# Mutating a nanobody against UPF0235 protein SAMN05660330_00324

The target was the bacterial UPF0235 protein SAMN05660330_00324.

Target sequence: MPYLQSCKNGGVILELHVQPKASRTQISGLYGERLKVAVGSPPVDGKANKEIVSFFAKLLGVSKKNVEVVSGHKSRQKVVAVAGVAETAVRAQVKESMSCAG

Starting nanobody: QVQLQESGGGLVQAGGSLRLSCAASGSNIRIIFMGWYRQAPGKEREFVAGILERGGAYYADSVKGRFTISRDNAKNTVYLQMNSLKPEDTAVYYCAVLAVGADPENVGVSDFKDYWGQGTQVTVSS

Co-folded model of the target and the binder:
Amino acid sequence: MPYLQSCKNGGVILELHVQPKASRTQISGLYGERLKVAVGSPPVDGKANKEIVSFFAKLLGVSKKNVEVVSGHKSRQKVVAVAGVAETAVRAQVKESMSCAG
Amino acid sequence: QVQLQESGGGLVQAGGSLRLSCAASGSNIRIIFMGWYRQAPGKEREFVAGILERGGAYYADSVKGRFTISRDNAKNTVYLQMNSLKPEDTAVYYCAVLAVGADPENVGVSDFKDYWGQGTQVTVSS
């Protein structure tokens, strides 16, 4: 997973490509080496960043305080830090989210 | 470059308290994670507590309810309040940070760098 890195100081870094105009926030696949994430709001909007924070907090079972957009606040290319969750759990949840089971 | 200066370690009786501090210095840096690890003799370094830039704190299970992490972003300083100390808390405690240059928009994973302190000894007598 080229979009995911575990940091030695704890936490996980995710490299995202964000696509707007979705009816709901969701992982929608890959975009090059980035994890593709659909959001309702434009990527330049603070709302999009809040949508991403809420989505990953729920997906990974952590508090919103443990998820931060750390790069690309106004860009389609964003970097998100997540604390309080093991890298293996993040890998499992991302894989599950990309499974198209209907 | 980031420099880390730790203080607050020492010898304390079981049930006592200590407060560790770690000040990070450097120009034009943004510190994403600050935290504490510890290493007891003959054991691997283990995570103790960490805190994100906006204050989200997280803890190893062995210290929850006894230790509290906080940070002062104006001083780039992280604190670890250690209460109800046990002999098994005896270790060298290392400050650790994840930092990036304060560039406005285009950082990737490779731009984040880990920094470690030299460690401070905490000894809890029974």
């Amino acid at each position: 997973m080229p979009y995911l890195q575990s940091c030695k100081n704890g936490g996980v870094i995710l490299e995202l490509h964000v696509q707007p105009k979705a009816s709901r926030t969701q992982i929608s696949g890959l975009y090059g080496e980035r994890l593709k994430v659909a959001v309702g709001s434009p990527p330049v909007d603070g709302k999009a960043n809040k949508e991403i924070v809420s989505f990953f907090a729920k997906l990974l079972g952590v508090s919103k305080k443990n998820v931060e957009v750390v790069s690309g606040h106004k860009s389609r290319q964003k970097v998100v830090a997540v604390a309080g969750v093991a890298e293996t759990a993040v890998r499992a949840q991302v894989k599950e989210s990309m499974s198209c089971a209907g | 470059q980031v420099q880390l200066q730790e203080s607050g370690g020492g010898l304390v009786q079981a049930g006592g308290s200590l407060r560790l501090s770690c000040a990070a210095s450097g120009s034009n840096i943004r510190i994403i994670f600050m935290g504490w690890y510890r290493q007891a003799p003959g054991k691997e370094r283990e995570f103790v507590a960490g805190i994100l830039e906006r204050g989200g704190a997280y803890y190893a299970d062995s210290v929850k309810g006894r230790f509290t992490i906080s940070r002062d972003n104006a001083k780039n300083t992280v604190y670890l309040q250690m209460n109800s100390l046990k002999p098994e808390d005896t270790a060298v405690y290392y400050c650790a940070v994840l930092a990036v240059g304060a560039d406005p928009e285009n950082v990737g994973v490779s731009d984040f760098k880990d920094y470690w302190g030299q460690g401070t000894q905490v000894t809890v007598s029974s």

All structures and binding changes here were computed predictions, with nothing measured at the bench.

## Design 1: L52F+E53N

L52F+E53N probably left the nanobody binding less tightly, according to the prediction. In the starting CDR2, L52 lay against target N66, E68 and A83, while E53 made a backbone hydrogen bond to target E68 despite their matching charges. Removing that repulsion looked reasonable, but the variant could not be placed reliably, so the cause stayed unclear.

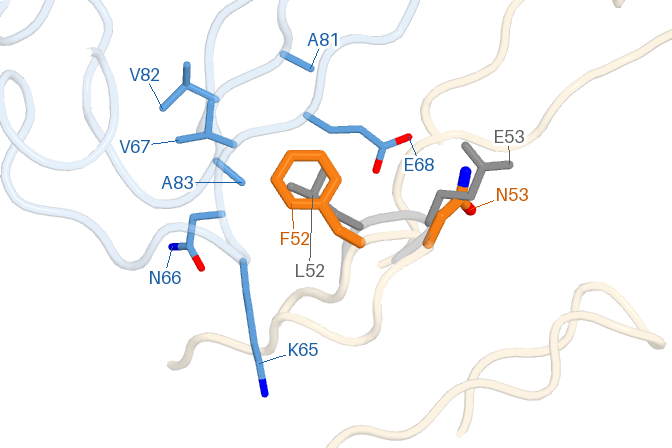
L52F+E53N near target N66, E68 and A83, with old side chains gray, new ones orange and target residues blue. Throughout, dashed lines are the polar contacts of just the one model drawn; the text counts only contacts that most of the models share.

## Design 2: F33I+L52Y

The predicted verdict on F33I+L52Y was much worse binding than the start. F33 in CDR1 had rested on target G11 and A81. The pair removed its ring and put a larger, more polar side chain at binder position 52. No dependable pose emerged to show which change mattered.

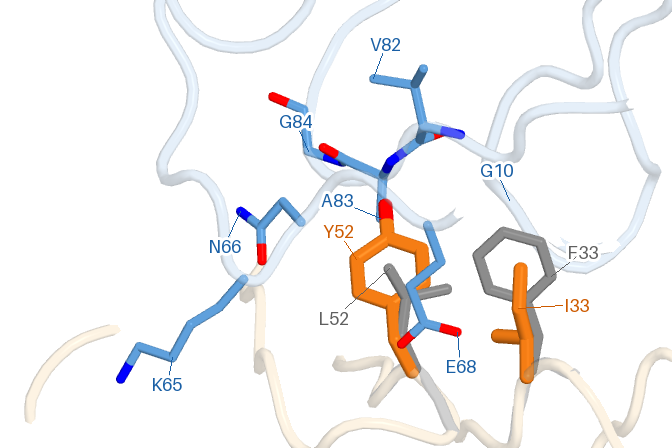
F33I+L52Y overlaid on the earlier pose, near target G10, N66, E68 and A83.

## Design 3: F33N+A96G

When introduced into the starting nanobody, F33N+A96G had essentially no effect on predicted binding and was not kept. Binder N33 contacted target N9 instead of G11 and A81, and G96 in CDR3 turned a glancing contact with that same asparagine into a backbone hydrogen bond. These contacts may have offset the lost aromatic packing.

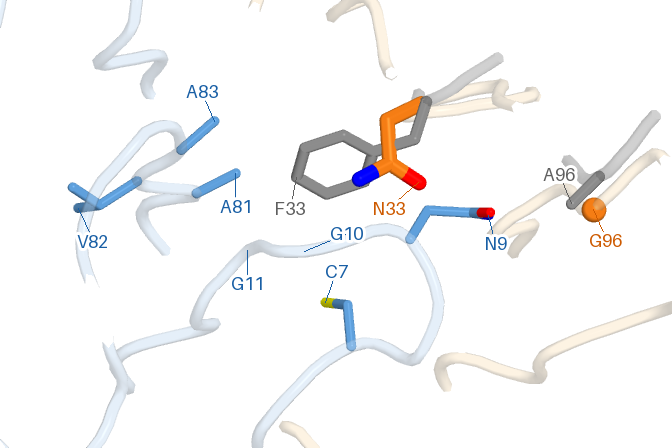
F33N+A96G near target N9, G11 and A81.

## Design 4: L52Y+E105D

Predicted binding strength for L52Y+E105D was far lower than for the start. E105 in CDR3 had hydrogen-bonded through its backbone to target S71, and aspartate kept the charge on a shorter side chain. There was no trustworthy pose, but a second large drop involving L52Y cast suspicion on the tyrosine.

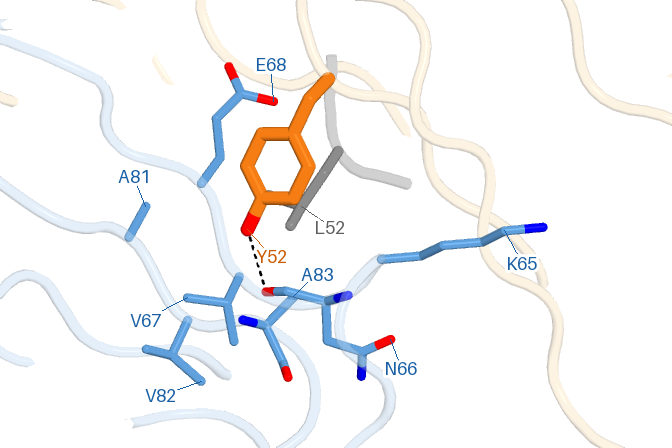
L52Y near target N66, E68 and A83.

## Design 5: Y58G+N106V

Y58G+N106V made predicted binding stronger, and this design became the current lead. Y58 in CDR2 had leaned on target A83 and G84, whereas glycine only grazed G84. In CDR3, V106 formed a backbone hydrogen bond to target S71, which asparagine had hardly reached.

Binder F47 also gained packing against target G10, and binder A57 a backbone hydrogen bond to target N66. Removing the bulky tyrosine may have let its neighbours settle closer, although neither mutation was tested alone.

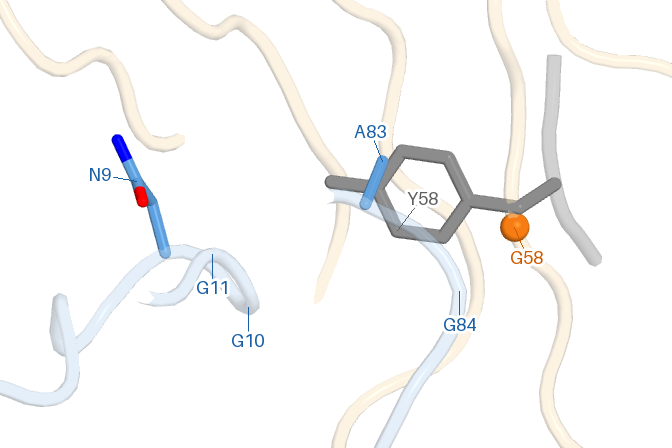
Y58G near target G10, A83 and G84.

## Design 6: I32M+G108A

I32M+G108A likely loosened binding relative to the current lead, as modelled. Binder I32 had contacted target V70, and the longer methionine reached I13 and A81 as well. Binder A108 stayed at the fringe of target E15, and binder G56 gained a backbone hydrogen bond with target K65. These added contacts did not explain the decline.

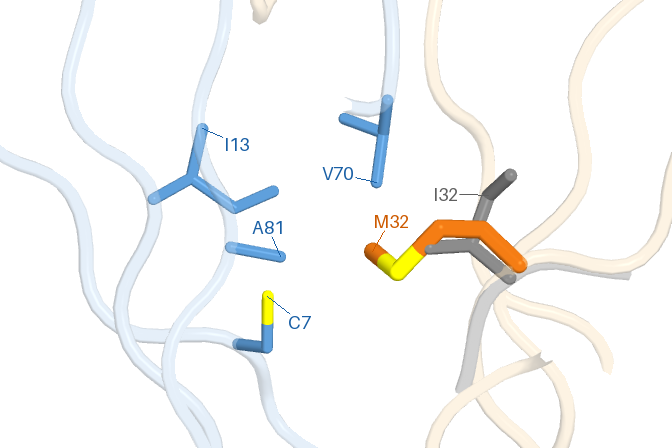
I32M near target I13, V70 and A81.

## Design 7: I32Y+L52M

For I32Y+L52M, the computed verdict was sharply worsened binding. Both original residues were branched hydrophobics, with binder I32 on target V70 and binder L52 on target N66, E68 and A83. A broad ring and a flexible methionine may have fitted those surfaces poorly, but no reliable pose was available to check.

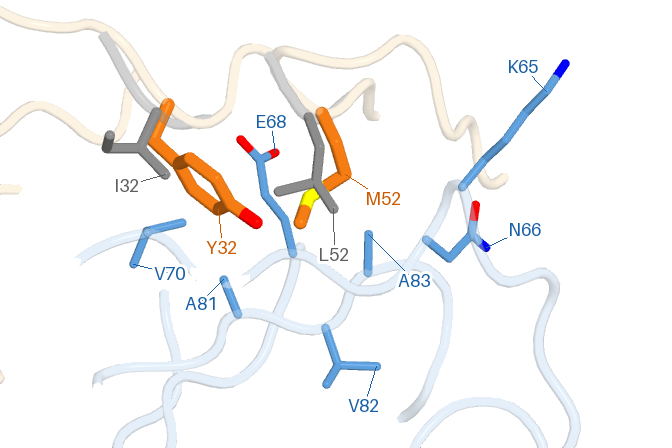
I32Y+L52M near target N66, E68, V70 and A83.

## Design 8: R54D+G108D

Introduced into the current lead, R54D+G108D severely impaired predicted binding. Binder R54 had lain against target E68 and bonded to it through the backbone. D54 instead put a negative charge beside that glutamate, and binder D108 did likewise beside target E15. Binder L52 also lost its packing on target E68, and binder V107 its hydrogen bond to target S71. Repulsion at one or both acidic sites was a plausible cause.

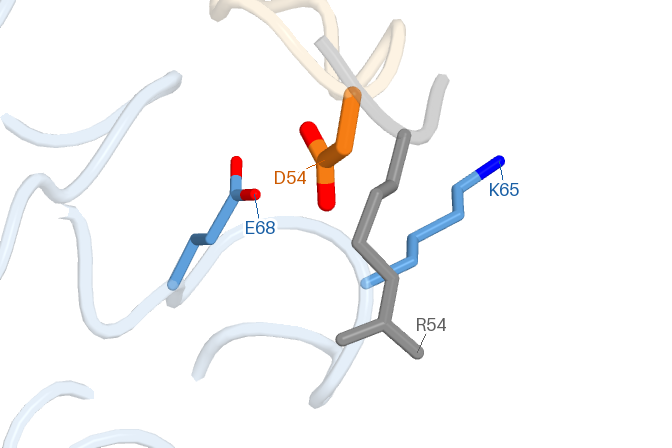
R54D near target K65 and E68.

## Design 9: F33T+A96G+L98E

Modelled binding for F33T+A96G+L98E came out stronger than for the current lead, so all three were carried forward. L98 in CDR3 had touched target C7 and I13. E98 kept the cysteine contact and engaged target K8 through packing, a hydrogen bond to its backbone and a salt bridge. Binder D114 gained a salt bridge to the same lysine.

Binder T33 retained only target N9 from the phenylalanine's wider footprint, G96 made little contact, and L52 spread onto target A81 and V82. Charge pairing with the lysine was an appealing explanation, though the three mutations shared the credit.

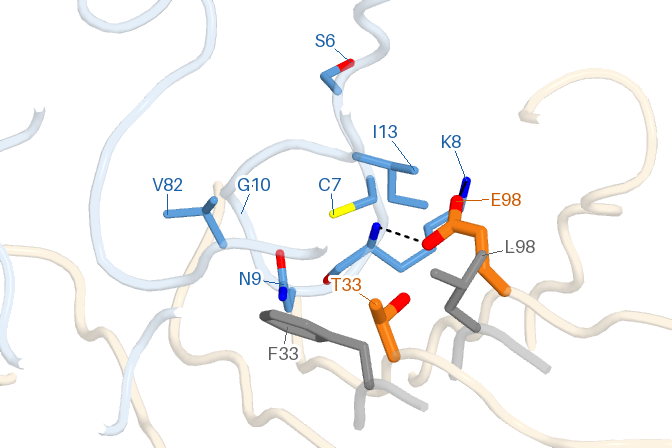
F33T+L98E near target C7, K8, N9 and I13.

## Design 10: G35R+R54H+G96L

G35R+R54H+G96L made predicted binding much weaker, with no dependable pose. Both binder glycines had sat at the edge of target K8, so larger residues may have crowded that loop, with arginine adding a like charge. The design also replaced binder R54, which had packed against target E68.

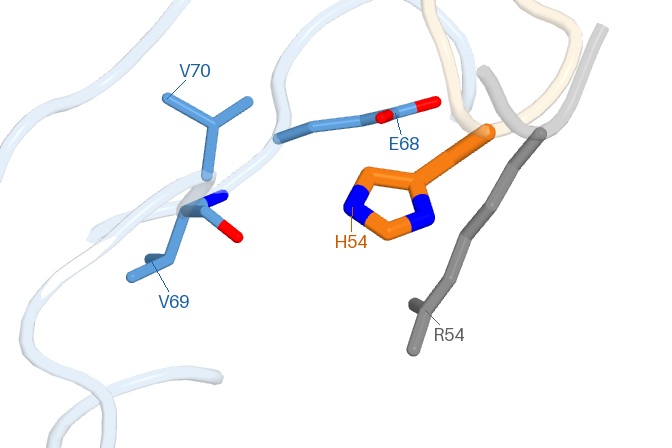
R54H overlaid on the earlier pose, near target E68, V69 and V70.

## Design 11: G58E+G108H

G58E+G108H was predicted to leave the nanobody binding far less tightly. Binder E58 nestled against target G10 and G84 and hydrogen-bonded to the backbone of G11 and G84, while binder H108 remained peripheral. Despite further gains around target N9, binder L52 lost its packing on target N66, and binder W116 on target K8. Refilling position 58 may have shifted the fit, but the contacts gave no clear answer.

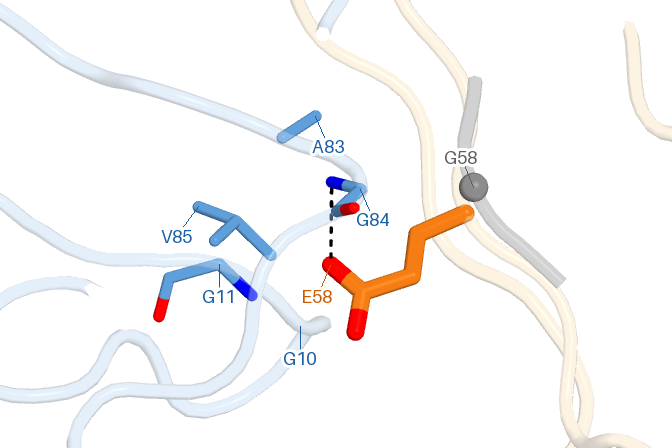
G58E near target G10, G11 and G84.

## Design 12: R54E+G56R

The modelled verdict on R54E+G56R was much worse binding. The mutations reversed the binder's charge beside target E68 and put an arginine where glycine had skimmed target K65, N66 and A83. Both could have brought like charges together, an inference from the current lead's structure because the variant's placement was uncertain.

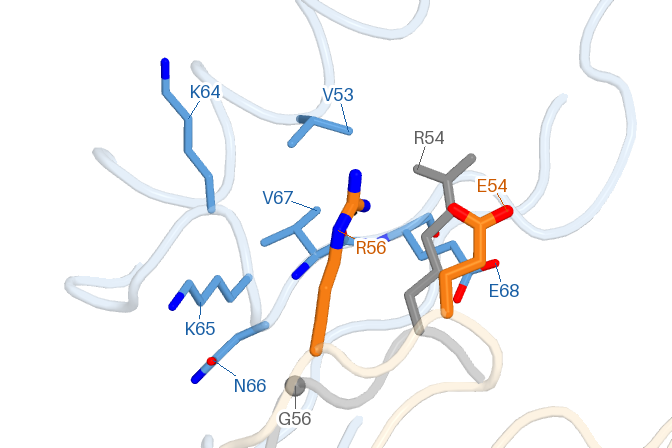
R54E+G56R near target K65, N66 and E68.

## Design 13: L52F+G96A+G108D

Added to the current lead, L52F+G96A+G108D had little effect on predicted binding and was not retained. Binder F52 kept target A81, V82 and A83 but traded N66 and E68 for C7 and G11. Binder A96, T33 and G35 gained hydrogen bonds to target N9. Meanwhile, binder D108 sat near the like-charged target E15, to which binder V109 lost its backbone hydrogen bond.

Gains and losses may have cancelled. L52F and G108D were tolerable in this setting, which pointed toward R54D as the larger problem in design 8.

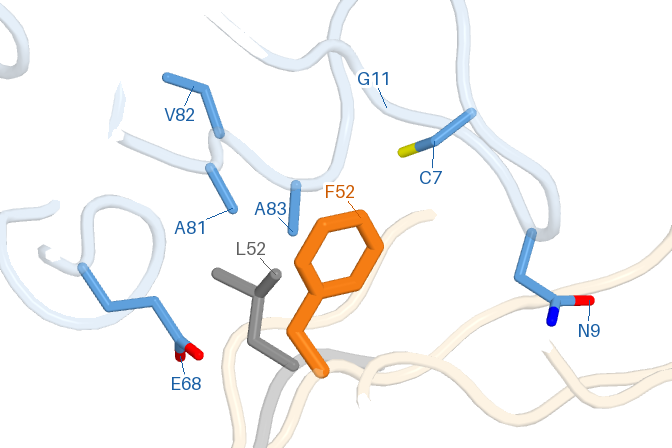
L52F near target C7, G11, A81, V82 and A83.

## Design 14: G35N+F112Y

Computed binding strength for G35N+F112Y fell far below the current lead's. F112 in CDR3 had covered target I13 and V79, a hydrophobic patch where a tyrosine hydroxyl could be costly to bury. Asparagine at binder position 35 might equally have caused crowding near target K8. Without a reliable pose, both remained guesses.

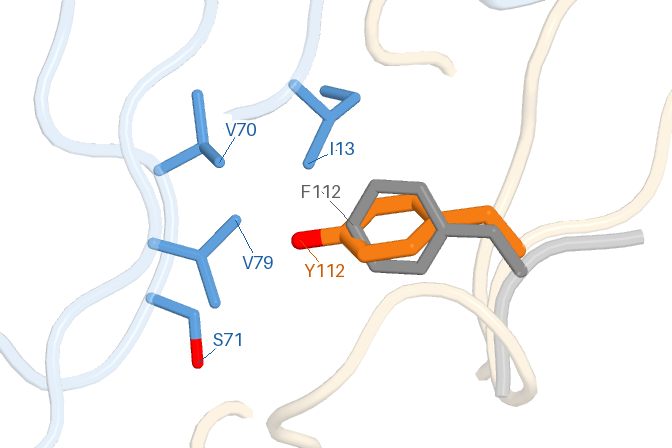
F112Y near target I13, V70 and V79.

## Design 15: T33V+V106E+D114N

T33V+V106E+D114N made modelled binding much weaker. Binder V33 still contacted target N9, but E106 gave up the valine's packing on target Q77 and only brushed S71. Binder N114 stayed against target K8 without the salt bridge, and binder E98 lost its packing on that lysine. Any of these losses could have contributed.

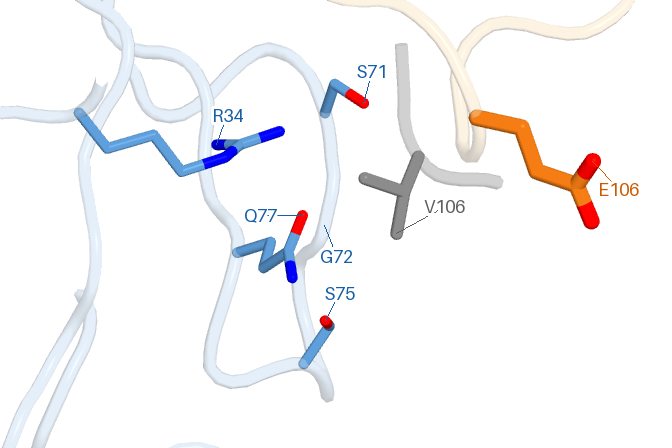
V106E near target S71 and Q77.

## Design 16: G108P+D114S

G108P+D114S probably tightened binding, going by the prediction, and became the current lead. Binder P108 only grazed target E15, but neighbouring V109 gained packing on target V79. Binder S114 gave up both packing and the salt bridge with target K8, so that bridge was dispensable here. Proline may have stiffened CDR3 in a useful shape, though its effect was not isolated.

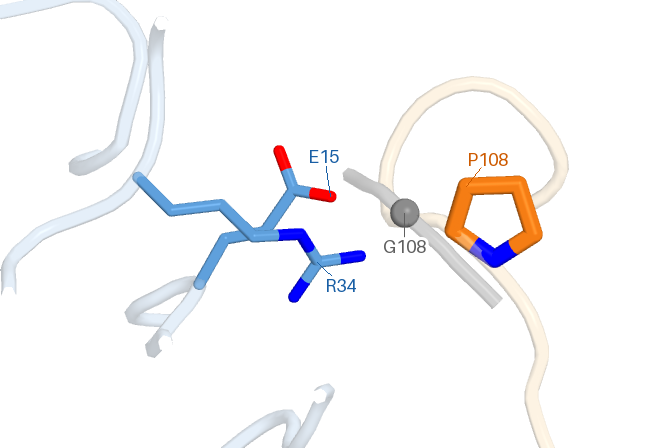
G108P near target E15 and R34.

## Design 17: E53D+A57L

The predicted verdict for E53D+A57L was worse binding. Binder D53 still held a negative charge near target E68, and binder L57 preserved the backbone hydrogen bond to target N66. Binder Y37 gained a bond to the backbone of target C7, but binder L52 lost its packing on target E68, perhaps reflecting a disturbed CDR2.

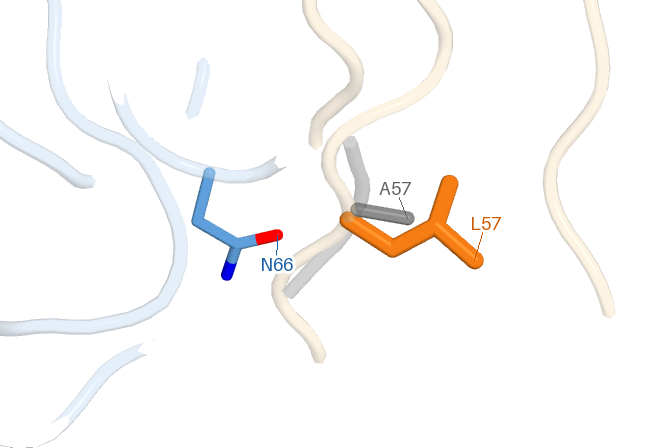
A57L beside target N66.

## The final design: F33T+Y58G+A96G+L98E+N106V+G108P+D114S

Design 16 was the best overall, with a confidently modelled interface and far better predicted binding than the start.

Final sequence: QVQLQESGGGLVQAGGSLRLSCAASGSNIRIITMGWYRQAPGKEREFVAGILERGGAGYADSVKGRFTISRDNAKNTVYLQMNSLKPEDTAVYYCGVEAVGADPEVVPVSDFKSYWGQGTQVTVSS

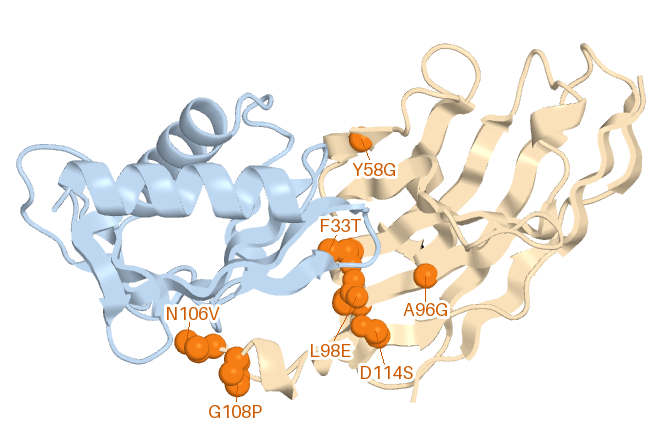
The final complex, with the target pale blue, the binder pale orange and side chains that differ from the start as orange spheres.

## What this target wanted from a binder

The predictions favored hydrophobic side chains over the target's strands: binder I32 on target V70, V109 and F112 on target I13 and V79, and L52 across target N66 to E68 and A81 to A83. Around target K8, they favored an acidic E98 alongside the binder's aromatic Y37 and W116, with F47 on target N9 and G10. Binder R54 lay against target E68, and backbone hydrogen bonds joined CDR2 to target N66 and E68 and CDR3 to target S71. Small residues at binder positions 33, 58 and 96, valine at 106 and proline at 108 all arrived in improved combinations.

The predictions disfavored designs that replaced binder R54 or I32, enlarged G35, or put tyrosine at 52 or 112. Those mutations always came with others, so each warning remained an inference. Extra contacts alone were a poor guide, since several designs gained them and still lost predicted binding strength.